# A minibinder for Chlamydiota ribosomal protein bL9

The target is large ribosomal subunit protein bL9 from Chlamydiota. All structures and binding effects here are computed, and none has been tested experimentally.

Target sequence: MAIKLLLTSDVDDLGRSGDVVSVKSGYARNFLLPRGVAVFADKNAFRMQAKLQEERAKRATEDLKEAEALAKRLQDVTLTAIVKIDQEGHMYGSVSVLDIVDLLKDQQNVEIEKRFVLLKNPIKTTGIHTVGLKFKEDVEASLILKVTPEEVNGTKPPKGPEVKEKEKTEEE

Starting design: GSSRPKYANIFIAYKKDGSARLIALFAYDENGNPLSEEEIKEIKKKIRELLKEPDMKEKIKEYLRKKGIEVLYFSYRVIDDQ

The 82-residue binder lays its strands along a target helix running from Phe46 to Glu68. Binder Tyr7, Asn9, Phe11, Phe26 and Tyr28 gather around target Phe46 to Ala57. Farther along, binder Ile23 packs on Ala57, Arg77 forms a salt bridge with Glu54, and Lys15 and Arg21 pair with Glu68. This design is the first lead, and every change is to the binder.

## I23L/S75Y/I79L

Problem: Would I23L/S75Y/I79L be preferred over the current lead?

Solution: No, the lead is predicted to bind better and stays. Leu23 adds target Thr61, Tyr75 packs on Glu54, and Leu79 shifts from Lys65 to Thr61 and Leu64. However, binder Arg77 loses its salt bridge and Asp80 its backbone hydrogen bond to target Lys65, which may outweigh the added packing.

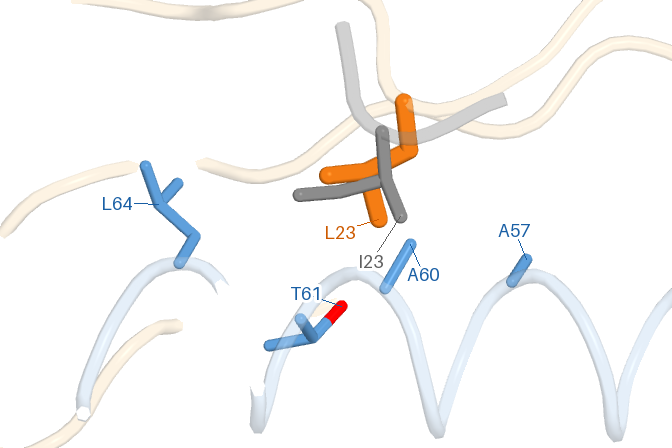
I23L near target Ala57, Ala60, Thr61 and Leu64, with the old side chain gray, the new one orange and target residues blue. In every panel, a dashed line is a polar contact in that particular model; the discussion ignores those that don't recur across predictions.

## I23L

Problem: True or false: I23L alone weakens predicted binding.

Solution: True, so it is dropped. Leucine, which branches farther from the backbone than isoleucine, trades target Ala57 for Thr61. Binder Arg21 also loses its salt bridge to Glu68, a possible cause.

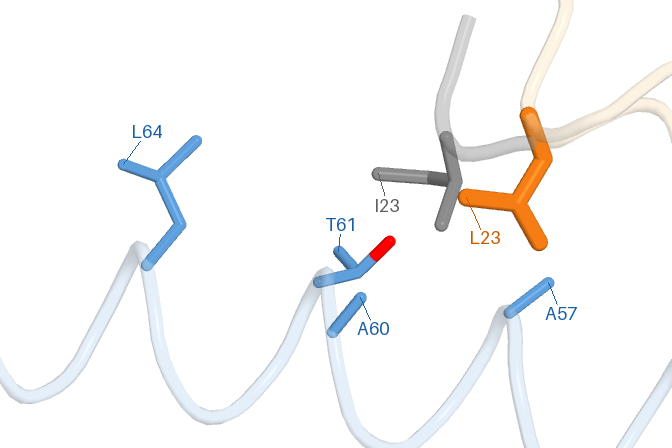
I23L with target Ala57, Ala60, Thr61 and Leu64.

## A13V

Problem: Suppose A13V is introduced. What happens to modelled binding?

Solution: It improves, and this variant becomes the current lead. Ala13, on the first strand, has no steady contact, whereas valine packs on target Thr61, probably filling a small gap. Binder Ile23 leaves Ala57 and now rests on Ala60, Thr61 and Leu64.

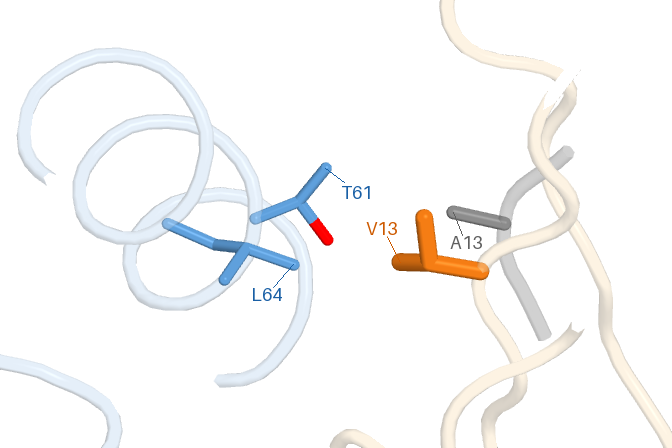
A13V with target Thr61 and Leu64.

## N9D/F26I/G32F/R77F

Problem: Rank N9D/F26I/G32F/R77F against the current lead: which should bind more strongly?

Solution: The lead, by a wide predicted margin, so it stays. The binder adopts a different pose. Positions 9 and 26 abandon target Gln53: Asp9 pairs with Lys146, and Ile26 packs on Gly127, Ile128 and Thr148. Formerly marginal positions also relocate, Phe32 to Thr78 and Ile144, and Phe77 to Val152 and Thr155. New contacts need not mean a better site.

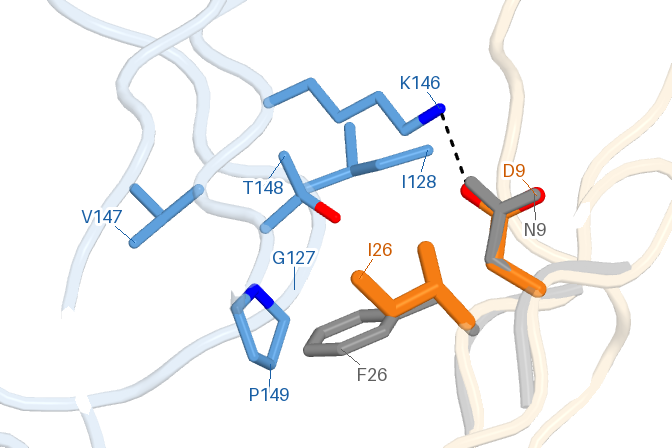
F26I and N9D, with the old binder laid onto the new pose, near target Gly127, Ile128, Lys146, Val147, Thr148 and Pro149.

## Y7M/F11M/N31A/N33I

Problem: Is Y7M/F11M/N31A/N33I a predicted gain in affinity?

Solution: No, computed affinity falls sharply and the variant is discarded. No reliable pose emerges. It removes the rings covering target Phe46 and Gln53 to Ala57, and replaces both loop asparagines that hydrogen-bond to Lys4. Flexible methionines may replace flat rings poorly, though no change is isolated.

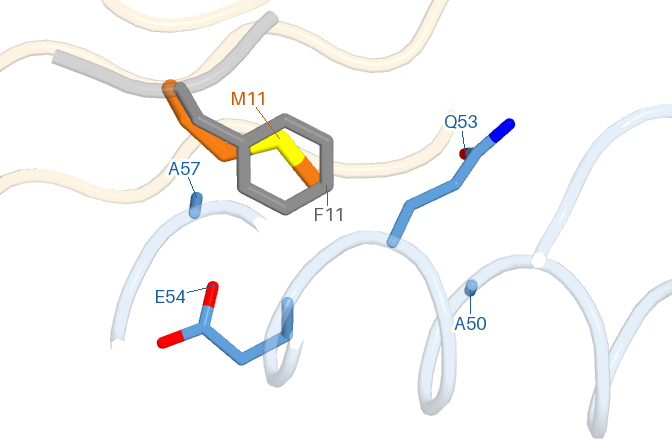
F11M with target Ala50, Gln53, Glu54 and Ala57.

## R77N

Problem: Would R77N be preferred over the current lead?

Solution: No, neither is predicted to bind better, and Arg77 stays. In this lead it only grazes target Lys58 and Thr61, so the shorter asparagine, which holds no contact, probably forfeits little. Binder Ser75 loses its hydrogen bond to Glu54 and Ile79 its packing on Thr61, without evident cost.

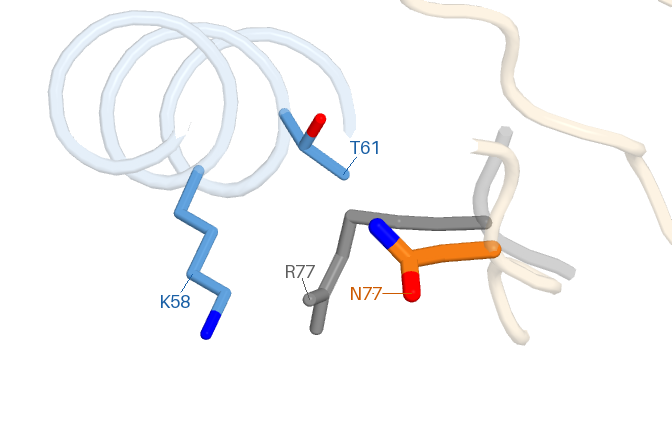
R77N with target Lys58 and Thr61.

## I23L

Problem: True or false: with Val13 present, I23L weakens predicted binding.

Solution: True, and the lead keeps isoleucine. Leu23 retains target Ala60 and Thr61 but swaps Leu64 for Ala57, while binder Ile79 picks up Leu64. These contacts do not clearly explain the decline.

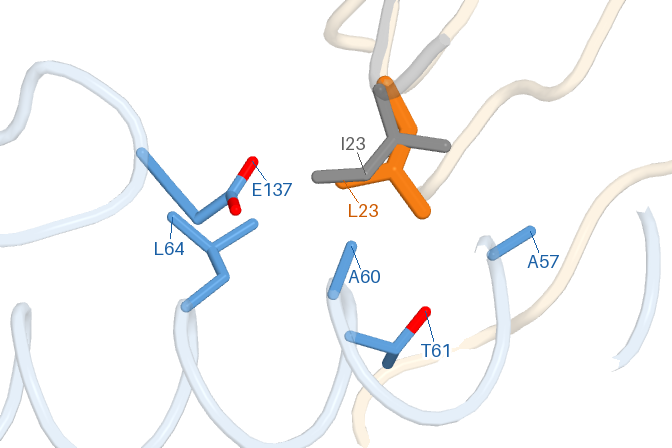
I23L with target Ala57, Ala60, Thr61, Leu64 and Glu137.

## V13Q/F26M/D80E

Problem: Suppose V13Q/F26M/D80E is introduced. What happens to modelled binding?

Solution: It weakens greatly, leaving the lead in place. The binder cannot be placed with confidence. Polar glutamine replaces the valine on target Thr61, and methionine replaces the ring on Gln53 and Arg56. These seem likelier causes than changing Asp80, which only brushes Lys65.

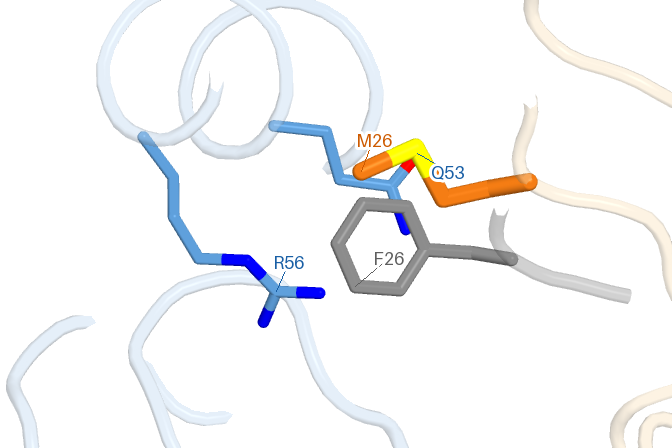
F26M with target Gln53 and Arg56.

## N9F/I23Q/S75A/R77K

Problem: Rank N9F/I23Q/S75A/R77K against the current lead.

Solution: The lead is predicted to bind far more strongly and stays. The variant's pose is uncertain. Phe9 and Ala75 cannot make the side-chain hydrogen bonds to target Gln53 and Glu54, and Gln23 brings an amide to a largely nonpolar patch. Any of these could matter more than Lys77, which preserves charge.

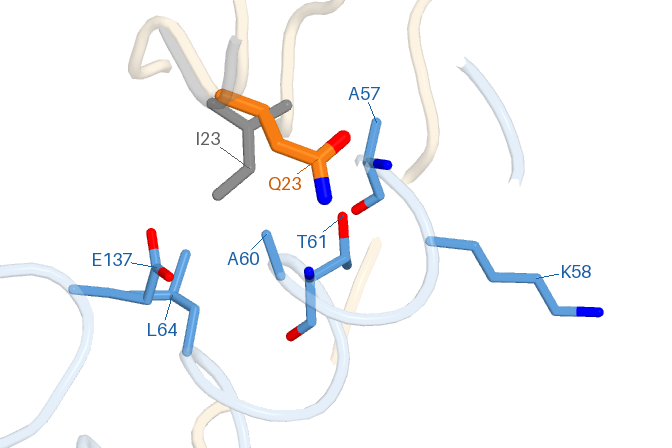
I23Q, with the variant laid onto the earlier pose, near target Ala57, Lys58, Ala60, Thr61, Leu64 and Glu137.

## I23L/Y28T/N33E

Problem: Is I23L/Y28T/N33E a predicted gain in affinity?

Solution: No, it is a large predicted loss and is rejected. No dependable pose appears. Threonine is probably too short to reproduce Tyr28's hydrogen bonds to target Gln49 and Gln53, and Asn33's link to Lys4 is altered too. Leu23 alone is milder, suggesting the other changes contribute.

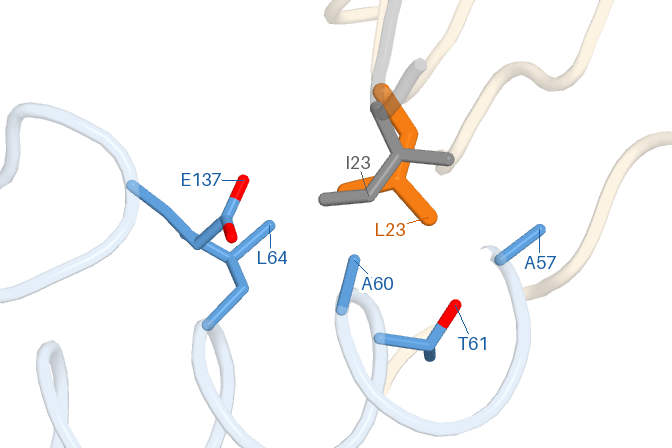
I23L with target Ala57, Ala60, Thr61, Leu64 and Glu137.

## F11N/R21V/S75H/I79S

Problem: Would F11N/R21V/S75H/I79S be preferred over the current lead?

Solution: No, the lead binds far better in the prediction and stays. Asn11 keeps target Ala57 but loses Gln53 and Glu54. Val21 retains Leu64 without arginine's hydrogen bond to the Glu137 backbone. His75 packs on Glu54 instead of hydrogen-bonding, and Ser79 leaves Thr61 and scarcely reaches Lys65. The thinner interface plausibly explains the drop.

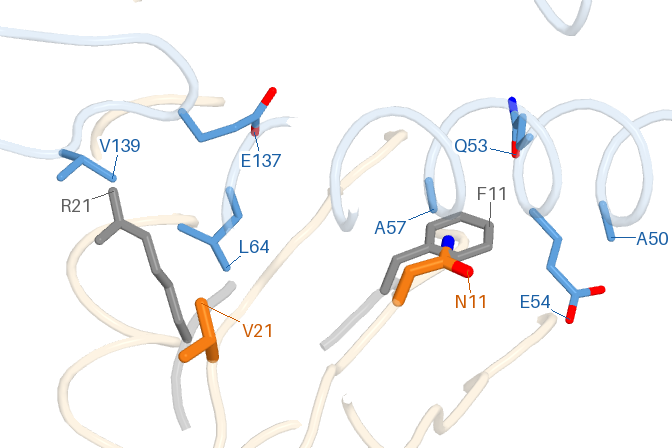
F11N and R21V with target Ala50, Gln53, Glu54, Ala57, Leu64, Glu137 and Val139.

## Y7F/P34S/D80F

Problem: True or false: Y7F/P34S/D80F weakens predicted binding.

Solution: True, severely, so it is dropped. Phe7 lacks the hydroxyl that bonds to target Gln49 and also loses Phe46. Ser34 gives up a faint Val20 contact, while position 80 still just skims Lys65. The hydroxyl may anchor the ring, although removing proline could also loosen the loop.

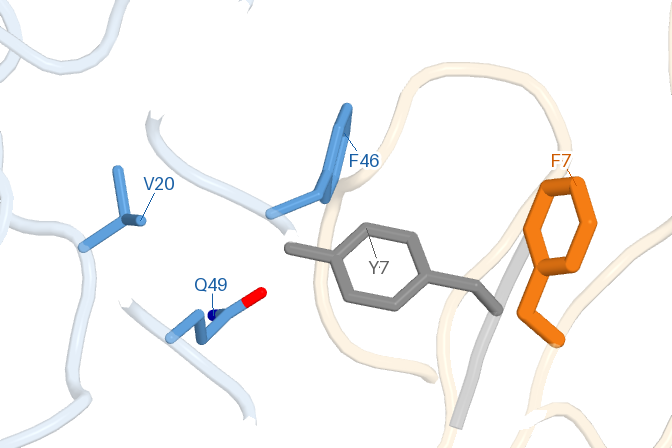
Y7F with target Val20, Phe46 and Gln49.

## I23L/A24K/Y76R

Problem: Suppose I23L/A24K/Y76R is introduced. What happens to modelled binding?

Solution: It improves, and all three changes enter the current lead. Ala24 hardly reaches target Ala57, but the long, positive Lys24 forms a salt bridge with Glu137. Leu23 again swaps Leu64 for Ala57, and position 76 still holds no contact. Binder Arg21 gains a hydrogen bond to the Asp138 backbone, Ile79 moves from Thr61 to Leu64, and Asn31 releases Lys4. Since Leu23 alone fares worse, Lys24 is a plausible but unproven contributor.

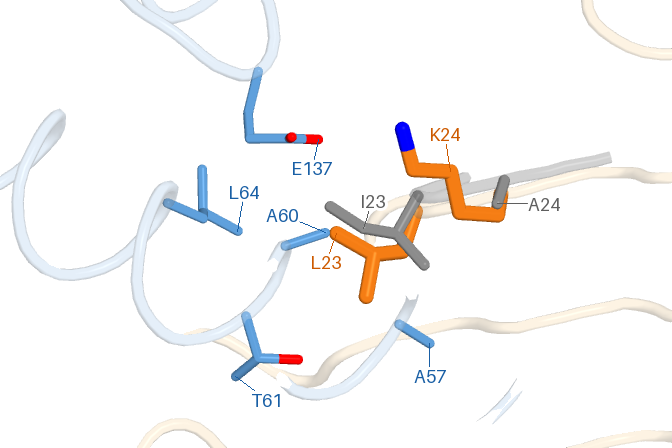
I23L and A24K with target Ala57, Ala60, Thr61, Leu64 and Glu137.

## F26H

Problem: Rank F26H against the current lead.

Solution: The lead is expected to bind much more strongly, so Phe26 stays. This change alone leaves no trustworthy pose. Phenylalanine packs on target Gln53 and Arg56, and the smaller, more polar histidine presumably covers their side chains poorly.

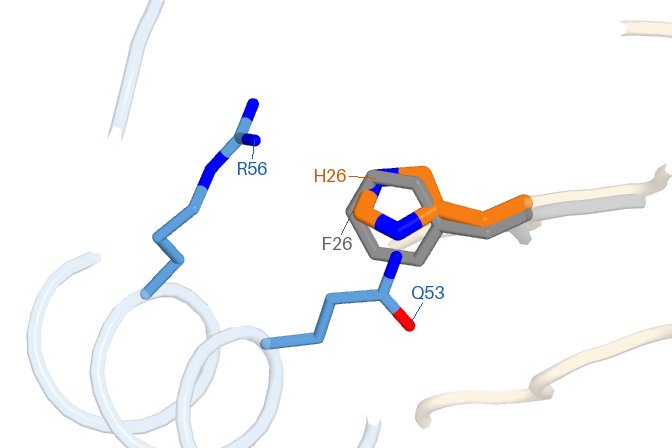
F26H, with the variant laid onto the earlier pose, near target Gln53 and Arg56.

## K15E/F26Y/S75F/Q82R

Problem: Is K15E/F26Y/S75F/Q82R a predicted gain in affinity?

Solution: No, modelled affinity drops steeply and the lead stands. The pose is unresolved. Glu15 would face target Glu68 with like charge, Tyr26 adds a hydroxyl at a sensitive position, and Phe75 cannot hydrogen-bond to Glu54. Gln82 is only marginal at Lys65. The effects cannot be separated.

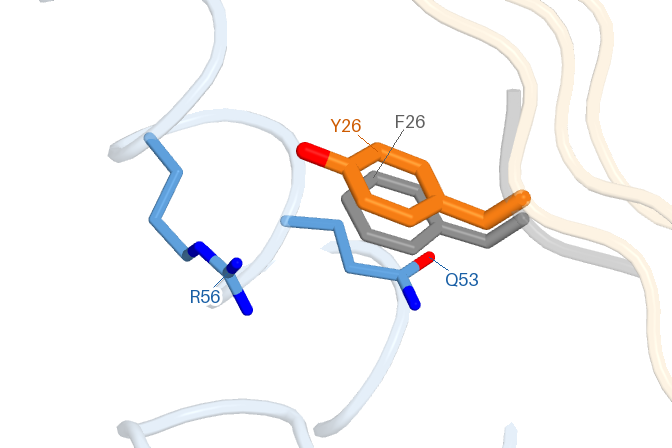
F26Y with target Gln53 and Arg56.

## K15Y/K16S/N33W/Y73L

Problem: Would K15Y/K16S/N33W/Y73L be preferred over the current lead?

Solution: Yes, it is predicted to bind better and becomes the lead. Tyr15 still packs on target Glu68, with a hydrogen bond replacing the salt bridge. Trp33 trades a hydrogen bond to Lys4 for packing on Lys4 and Ser22, while binder Asn31 regains Lys4 and Pro34 settles on Val20. Position 16 remains without steady contact.

The broader loop packing may offset some costs. Leu73 gives up tyrosine's hydrogen bond to target Glu54 and most packing on Ala50, binder Arg77 loses a hydrogen bond to Thr61, and Lys24 nears the like-charged target Arg56.

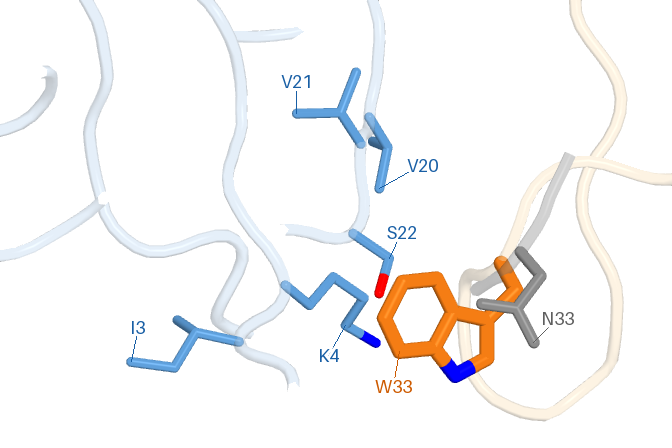
N33W with target Ile3, Lys4, Val20, Val21 and Ser22.

## What this target wants

The best design carries A13V/K15Y/K16S/I23L/A24K/N33W/Y73L/Y76R. It has a confidently modelled interface and is predicted to bind far better than the start.

Final design: GSSRPKYANIFIVYYSDGSARLLKLFAYDENGWPLSEEEIKEIKKKIRELLKEPDMKEKIKEYLRKKGIEVLLFSRRVIDDQ

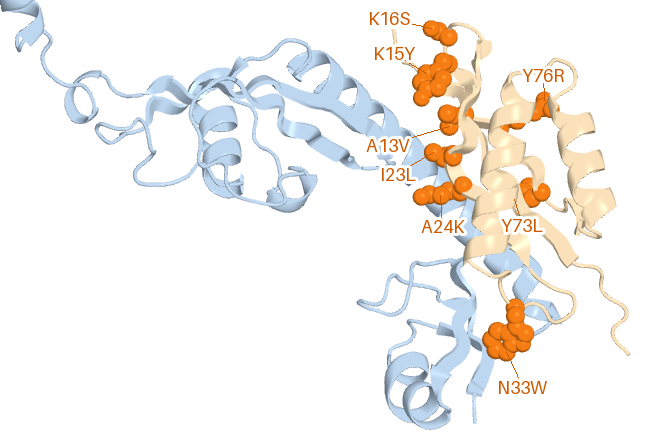
The final complex, with the target pale blue, the binder pale orange and side chains that differ from the start as orange spheres.

The predictions favor aromatic and nonpolar packing along the target helix. The clearest evidence supports binder Phe26 on target Gln53 and Arg56, and a compact valine at 13 on Thr61. Binder Tyr7, Phe11 and Tyr28 extend the aromatic surface, with Tyr7, Asn9 and Tyr28 hydrogen-bonding to the target's glutamines. Position 23 suits a branched nonpolar residue, with leucine favored only alongside other changes.

Around this core, the favored designs offer target Glu54, Glu68 and Glu137 positive charges or hydrogen-bond donors from binder positions 15, 21, 24, 75 and 77, though 77 tolerates asparagine. Binder Trp33 adds a broad ring against the target's strands. Evidence for these positions comes mostly from grouped changes.

The predictions argue against replacing Phe26 and, less directly, against shrinking the other core rings, putting polar residues at 13 or 23, or facing target Glu68 with an acid.